The target is an MPN domain-containing protein from Ereboglobus luteus.

Target sequence: MRPFCAGAEVEKFWVLCLNRKNRLLKLVELSSGTATQALAGTREIFREALREGAVGIICAHNHPSGDPMPSAQDIQTTRRIREGAKVVGIDLIDHVIVGEAANDPAGAGWYSFKMAGLL

Starting nanobody, numbered sequentially: QVQLVESGGGLVQVGGSLRLSCVVSGSNFSSYNVGWYRQAPGKRREMVADILSYGLTIYAGSVKGRFTISRDNAKKTSYLQMNNVKPEDTGVYYCRLSGRDDYWGQGTQVTVSS

Predicted starting complex, target first:
Amino acid sequence: MRPFCAGAEVEKFWVLCLNRKNRLLKLVELSSGTATQALAGTREIFREALREGAVGIICAHNHPSGDPMPSAQDIQTTRRIREGAKVVGIDLIDHVIVGEAANDPAGAGWYSFKMAGLL
Amino acid sequence: QVQLVESGGGLVQVGGSLRLSCVVSGSNFSSYNVGWYRQAPGKRREMVADILSYGLTIYAGSVKGRFTISRDNAKKTSYLQMNNVKPEDTGVYYCRLSGRDDYWGQGTQVTVSS
């Protein structure tokens, strides 16, 4: 799996496209305008995932503030991605938000929707 | 009784390498995320690296390109390969198992000498 590092200066959104054995087929970085437009971003996610023949995806994005807690928009976007994944037969394995350990009271600096029970 | 036992700590010279190991017993290791955290004197504990149950790795910016986390689910073991170490890497390194529950090891001391 590809590593993700804290400290990115701009919000970016990635999609990891996976095969049946959870092996990476492609890492897709969404355009920044697409990342802020939930409907358009969902189309791009599934266009790329289907093009690669993915059966599962992991979504990841960073918060430049360093705070990895999800916003209300992050939660709504995650729900839309999950519903789209169900329709196209792709498993949304997780959505991970990467921040900085200094800005996370737990000291980890990342948040997993799967661990939080929000998938 | 989940137990996490770190080993491999010690004295290492600046620019050197060290490999830490964390052996886990008493859990379904493969279902948990595994991480390495460190605490220097007078500082708060901070994440160094995490490897999630499905294989995604996350690193602190301060260790990017120098440290590599891995896991061996068959051996219930995580490794932290520390290369090109710096004085600021000095501290106690803790193994963390996170998921449904959260477990910590006792820690292993790493001291980087010039």
């Amino acid at each position: 799996m590809r590593p993700f590092c804290a400290g990115a200066e701009v919000e970016k959104f990635w999609v990891l496209c996976l095969n049946r054995k959870n092996r990476l087929l492609k890492l897709v970085e969404l355009s920044s305008g697409t990342a802020t437009q939930a409907l358009a971003g969902t189309r791009e996610i599934f266009r790329e995932a289907l093009r690669e023949g993915a059966v599962g995806i992991i979504c990841a994005h960073n918060h430049p503030s360093g705070d990895p807690m999800p916003s209300a928009q992050d939660i709504q976007t995650t729900r839309r991605i999950r519903e789209g994944a169900k329709v196209v037969g792709i498993d949304l394995i997780d959505h991970v938000i990467v921040g900085e350990a200094a800005n996370d009271p737990a000291g980890a600096g990342w948040y997993s929707f799967k661990m939080a029970g929000l998938l | 009784q989940v137990q996490l036992v770190e080993s491999g700590g010690g004295l290492v010279q600046v620019g050197g390498s060290l490999r830490l190991s964390c052996v886990v017993s008493g859990s379904n290791f493969s279902s948990y995320n595994v991480g390495w955290y460190r605490q220097a004197p007078g500082k708060r504990r901070e994440m160094v690296a995490d490897i999630l149950s499905y294989g995604l790795t996350i690193y602190a910016g301060s260790v990017k390109g120098r440290f590599t986390i891995s896991r061996d689910n068959a051996k219930k073991t995580s490794y932290l390969q520390m290369n090109n170490v710096k004085p600021e890497d000095t501290g106690v390194y803790y193994c963390r198992l996170s998921g449904r529950d959260d477990y910590w090891g006792q820690g292993t001391q790493v001291t980087v000498s010039s």

All structures and binding effects described here are computed predictions rather than measurements.

Q: What do T57E, I58K and S98L do to the starting binder? In CDR2, T57 touches target P3 and shares a backbone hydrogen bond with target F4, while I58 rests on target W110. In CDR3, S98 grazes target W110 and M115.

A: They bring a large predicted loss, and no reliable pose emerges. New charges beside nonpolar target residues may be costly.

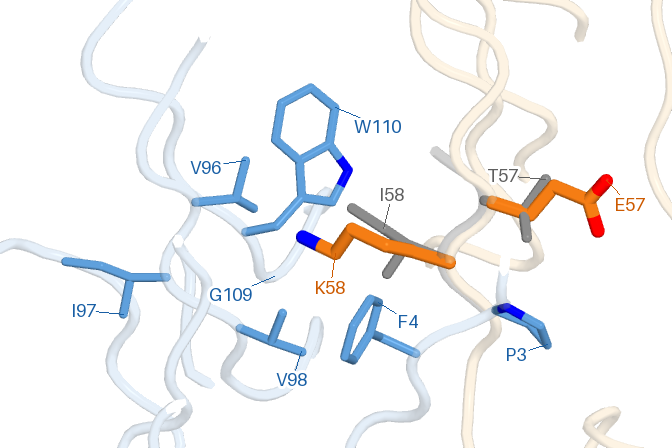
I58K and T57E overlaid on the earlier pose near target P3, F4 and W110, with old side chains gray, new ones orange and target residues blue. Dashes in these pictures mark polar contacts in a single prediction; only those that persist from model to model count as bonds in the text.

Q: How about S30G, L52S and Y54F? S30, in CDR1, has no steady contact. In CDR2, L52 leans on target W110, and Y54 lies against target I58, I93 and D94, hydrogen-bonding to the last.

A: This is expected to be a much weaker binder. Its placement is uncertain, but serine offers less nonpolar surface, and phenylalanine lacks tyrosine's hydrogen-bonding hydroxyl.

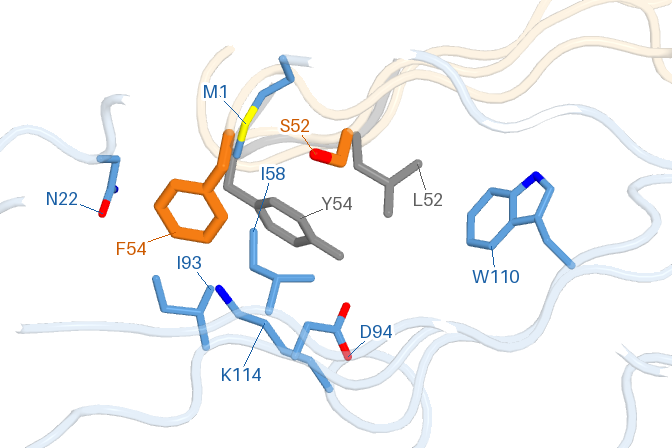
Y54F and L52S on the earlier pose, beside target I93, D94 and W110.

Q: What follows from Y59I and R96S? Binder Y59 touches target P3 and makes backbone hydrogen bonds to target F4 and A6. R96, in CDR3, brushes target A106 and A108.

A: A large predicted loss follows. Without a dependable pose, the cause cannot be traced to either mutation.

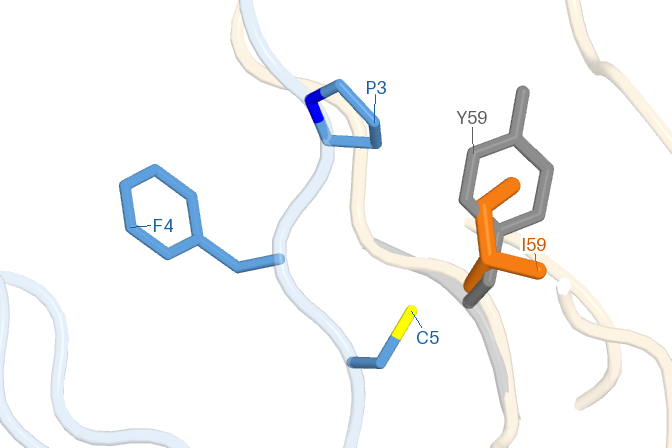
Y59I on the earlier pose, near target P3, F4 and C5.

Q: Suppose the mutations are T57V, I58L and R96W? The old residues meet target P3 and F4, W110, and (lightly) A106 and A108, respectively.

A: Predicted binding falls steeply, leaving no trustworthy pose. Tryptophan is the most drastic substitution, though the two subtler ones may also matter.

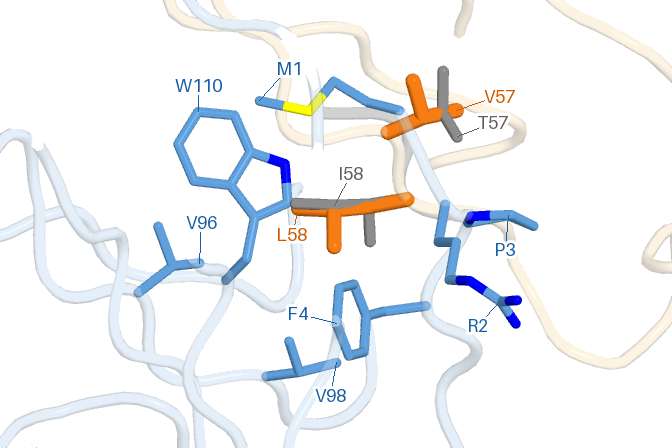
I58L and T57V on the earlier pose, with target P3, F4 and W110.

Q: Where do N33L, Y54R and T57F lead? N33, in CDR1, skims target W110 and M115, Y54 bonds to target D94, and T57 lies along target P3 and F4.

A: They lead to a large predicted loss and an unresolved pose. Arginine could pair with an aspartate, but may replace a ring poorly against the target's isoleucines.

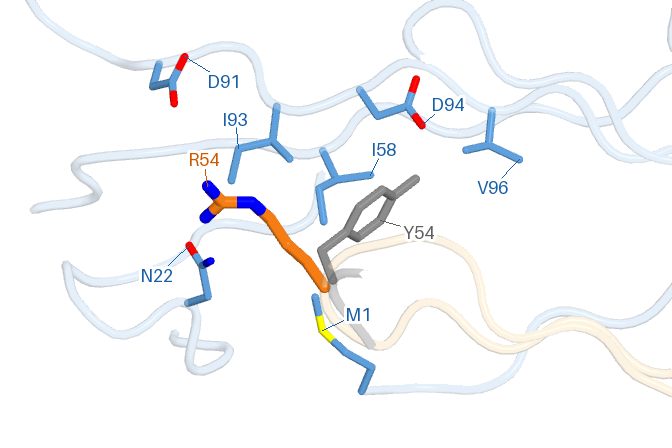
Y54R on the earlier pose, among target I58, I93 and D94.

Q: What if L56A shrinks the side chain touching target F4 and V96, while I58W enlarges one touching target W110?

A: The variant is expected to be a far weaker binder, so the start remains the running best. It cannot be placed reliably; alanine may leave a gap, and tryptophan may crowd its neighbours.

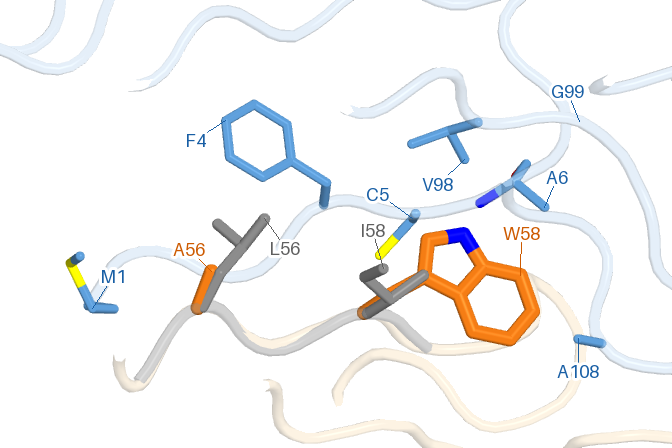
I58W and L56A on the earlier pose, near target F4, A6 and V98.

Q: What does D50V do alone? This CDR2 aspartate both touches and hydrogen-bonds to target W110.

A: It gives a predicted gain and enters the running best. V50 keeps the contact without the bond, suggesting that the bond does not repay the cost of stripping water from a charge. Other contacts shift too: binder Y37 reaches target A101 and bonds to the backbone of A108, and binder R96 bonds to that of target A106. Binder M47 releases target G107 and A108, and binder T57 leaves target P3.

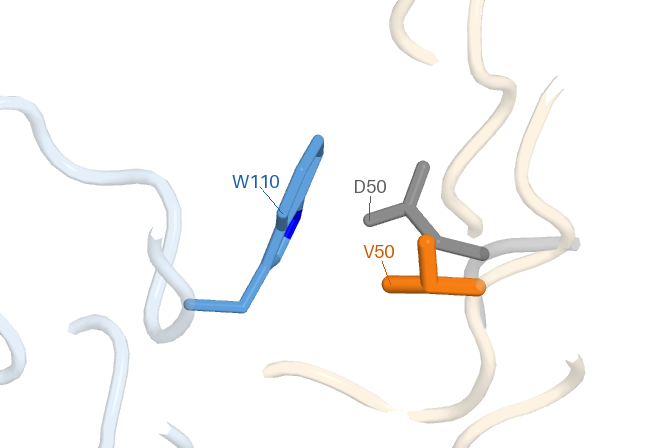
D50V beside target W110.

Q: How do L56F and Y59V fare on this background? Binder L56 now touches target V96, and Y59 shares a backbone bond with target A6.

A: The result is expected to be a stronger binder, and both mutations carry forward. F56 spreads over target F4, L16, I58 and V96. V59 bonds to the backbone of target F4 and, along with T57, touches target P3, while binder R44 loses a bond to target A102. The ring plausibly fills a hydrophobic patch better, though the trial does not separate the two mutations.

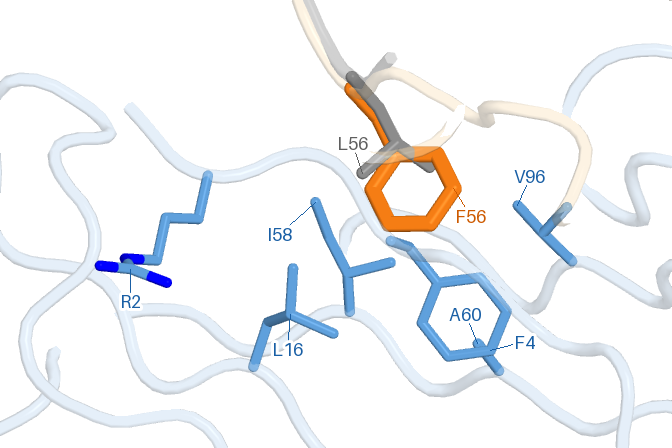
L56F among target F4, L16, I58 and V96.

Q: What about Y54F, V59I and R96I? Y54 bonds to target D94 and V59 meets target P3 and F4. R96 bonds to the backbone of target A106 and G107 and rests on A108.

A: The predicted loss is large, with no credible pose. Removing the hydrogen-bonding groups of Y54 and R96 is a possible cause.

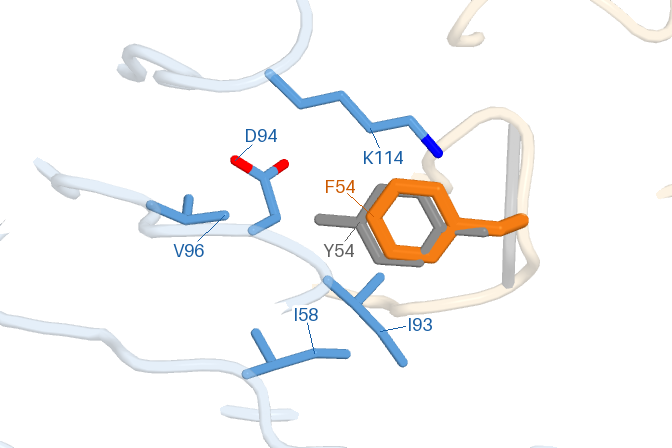
Y54F on the earlier pose, near target I93, D94 and K114.

Q: And Y54A, F56V and I58L? Binder Y54 covers target I58, I93, D94 and K114, F56 covers the hydrophobic patch, and binder I58 touches target V98 and W110.

A: Much weaker binding is expected. The pose is undetermined, but trimming both rings probably uncovers much of the target's strand surface.

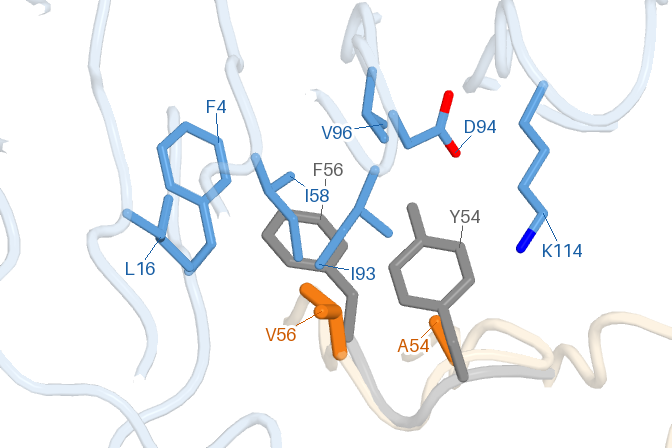
F56V and Y54A on the earlier pose, with target L16, I58, D94 and V96.

Q: What comes of T57I and S98I, where the threonine meets target P3 and F4 and the serine touches target W110?

A: A large predicted loss results. Yet I57 keeps the same contacts, I98 adds target M115, and only the packing of binder R96 on target A108 disappears. The contacts do not explain so large a drop.

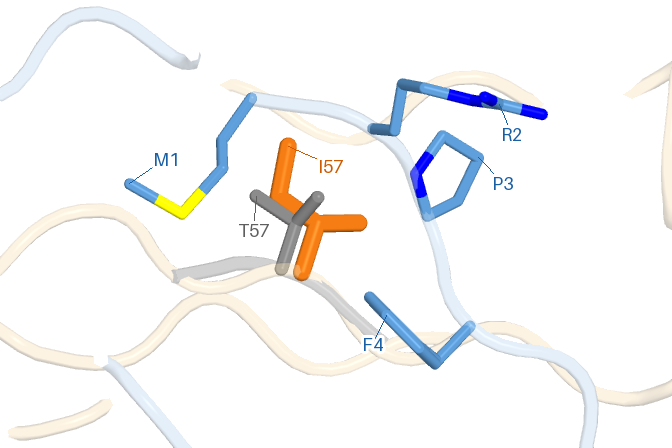
T57I beside target R2, P3 and F4.

Q: How does the binder respond to V50S, F56Y and G99L? V50 touches target W110, F56 sits on the hydrophobic patch, and G99, in CDR3, just reaches target M115.

A: It is expected to bind far more weakly, and its position is unclear. Hydroxyls may suit these nonpolar contacts poorly, or leucine may strain the loop.

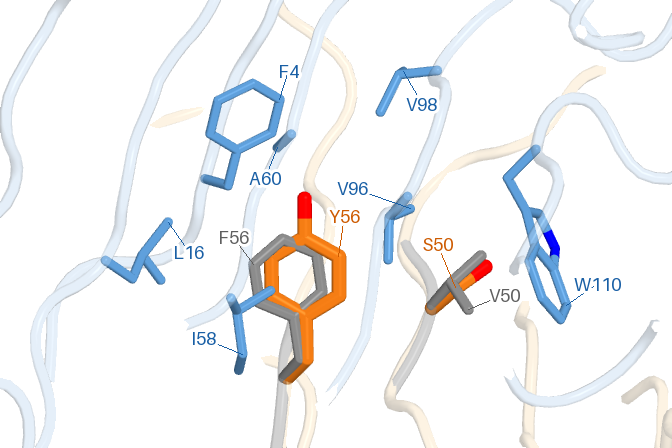
F56Y and V50S on the earlier pose, near target L16, V96 and W110.

Q: What happens with N33I and T57D, when N33 rests on target W110 and T57 adjoins target P3 and F4?

A: There is a large predicted loss, with no settled pose. Aspartate may disfavour the backbone pairing with target F4, though I33 could also be responsible.

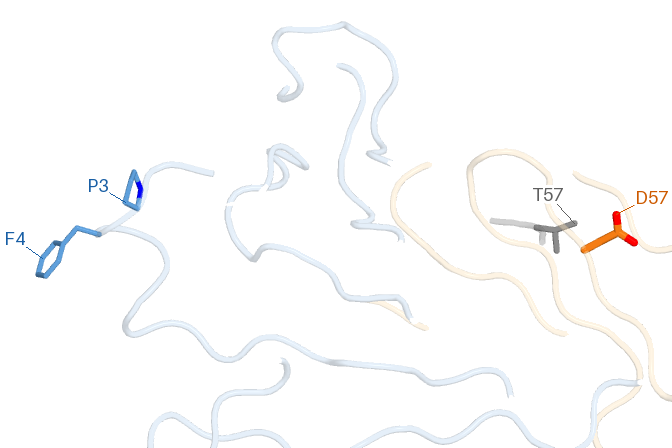
T57D beside target P3 and F4.

Q: What if Y54I and F56G replace the rings lying over target I93 and D94 and over target L16 and V96?

A: Predicted binding drops sharply, and no pose is convincing. Isoleucine lacks the hydroxyl and glycine has no side chain, so both bonding and packing probably suffer.

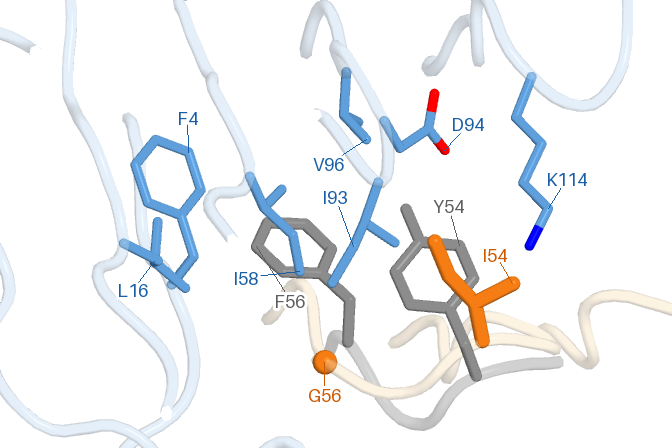
Y54I and F56G on the earlier pose, among target L16, I93, D94 and V96.

Q: What does V50S do by itself, at the valine touching target W110?

A: It makes a predicted loss. S50 touches and hydrogen-bonds to target W110, while binder Y37 loses its own bond to that residue. Aspartate and serine both form this bond and both trail valine, suggesting that nonpolar packing is worth more here.

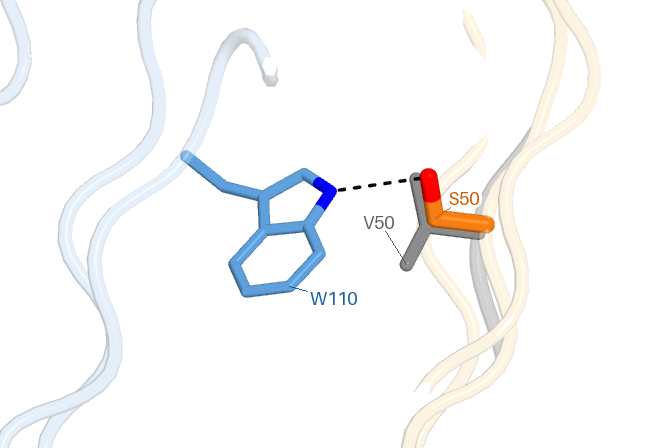
V50S beside target W110.

Q: How do Y54F, T57L and R96L compare? The old residues hydrogen-bond to target D94, F4, and A106 and G107, respectively.

A: This is expected to be a much weaker binder than the running best, and it lacks a reliable pose. Again, losing the polar groups at binder positions 54 and 96 is a plausible reason.

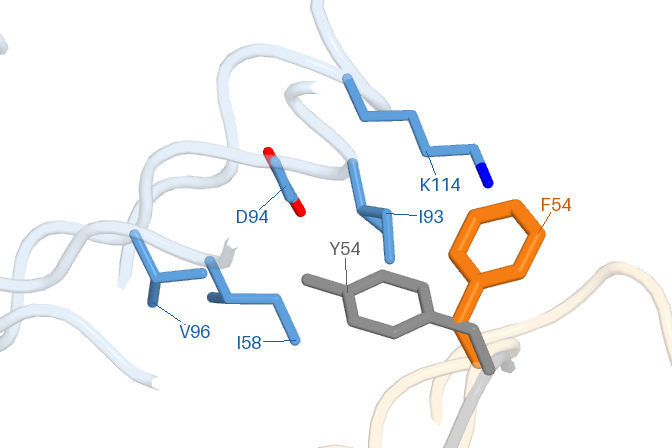
Y54F on the earlier pose, with target I58, D94 and K114.

Q: What about N33A, S53D and T57I? N33 touches target W110, S53 in CDR2 has no steady partner, and T57 meets target P3 and F4.

A: Together they yield a predicted gain and join the running best. A33 contacts target W110 and M115, and D53 forms a salt bridge with target K114. I57 gives up threonine's contacts and merely grazes target R2. The new charge pair is an attractive explanation, but no mutation is tested alone.

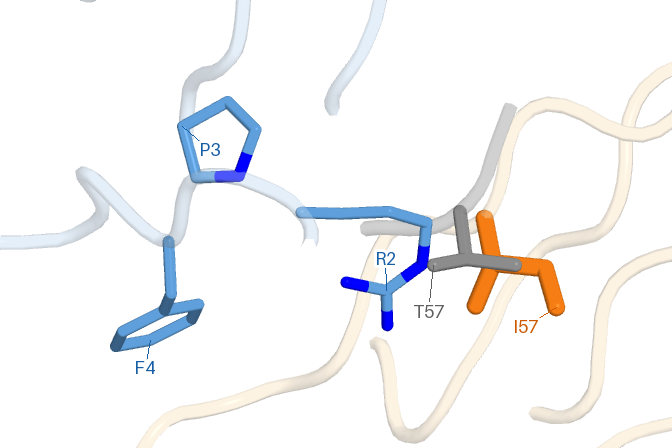
T57I near target R2, P3 and F4.

Q: Where do V50F, I57D and R96I take this design? V50 touches target W110, I57 grazes target R2, and R96 holds the target's A106 to A108 loop.

A: They produce a large predicted loss, without a dependable pose. Phenylalanine may be too bulky at position 50, and isoleucine cannot make arginine's side-chain hydrogen bonds.

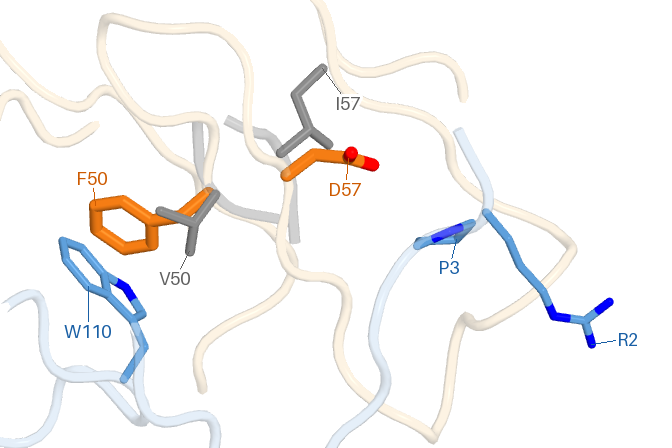
I57D and V50F on the earlier pose, beside target R2, P3 and W110.

The overall best design carries N33A, D50V, S53D, L56F, T57I and Y59V, and is expected to be a much stronger binder than the start.

Final sequence: QVQLVESGGGLVQVGGSLRLSCVVSGSNFSSYAVGWYRQAPGKRREMVAVILDYGFIIVAGSVKGRFTISRDNAKKTSYLQMNNVKPEDTGVYYCRLSGRDDYWGQGTQVTVSS

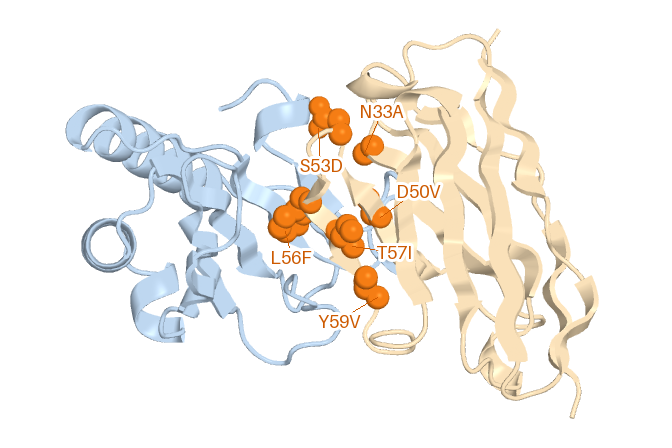
The whole final complex, with the target pale blue, the binder pale orange and side chains that differ from the start as orange spheres.

The predictions favor a binder that surrounds target W110 with small or aliphatic side chains: A33, V50, L52, I58 and S98. Valine at 50 has the most direct support. They also favor rings over the target's strands, with F56 on target L16, I58 and V96, and Y54 offering a hydroxyl to target D94. Polar contacts complete the interface: D53 pairs with target K114, R96 bonds to the backbone of target A106 and G107, and framework Y37 bonds to target A108 and W110.

The predictions argue against aspartate or serine at binder position 50. More tentatively, since these mutations come only in combinations, they also disfavor a bulky ring at 50, shrinking 52 or 56, placing charges at 57 or 58, and replacing Y54 or R96.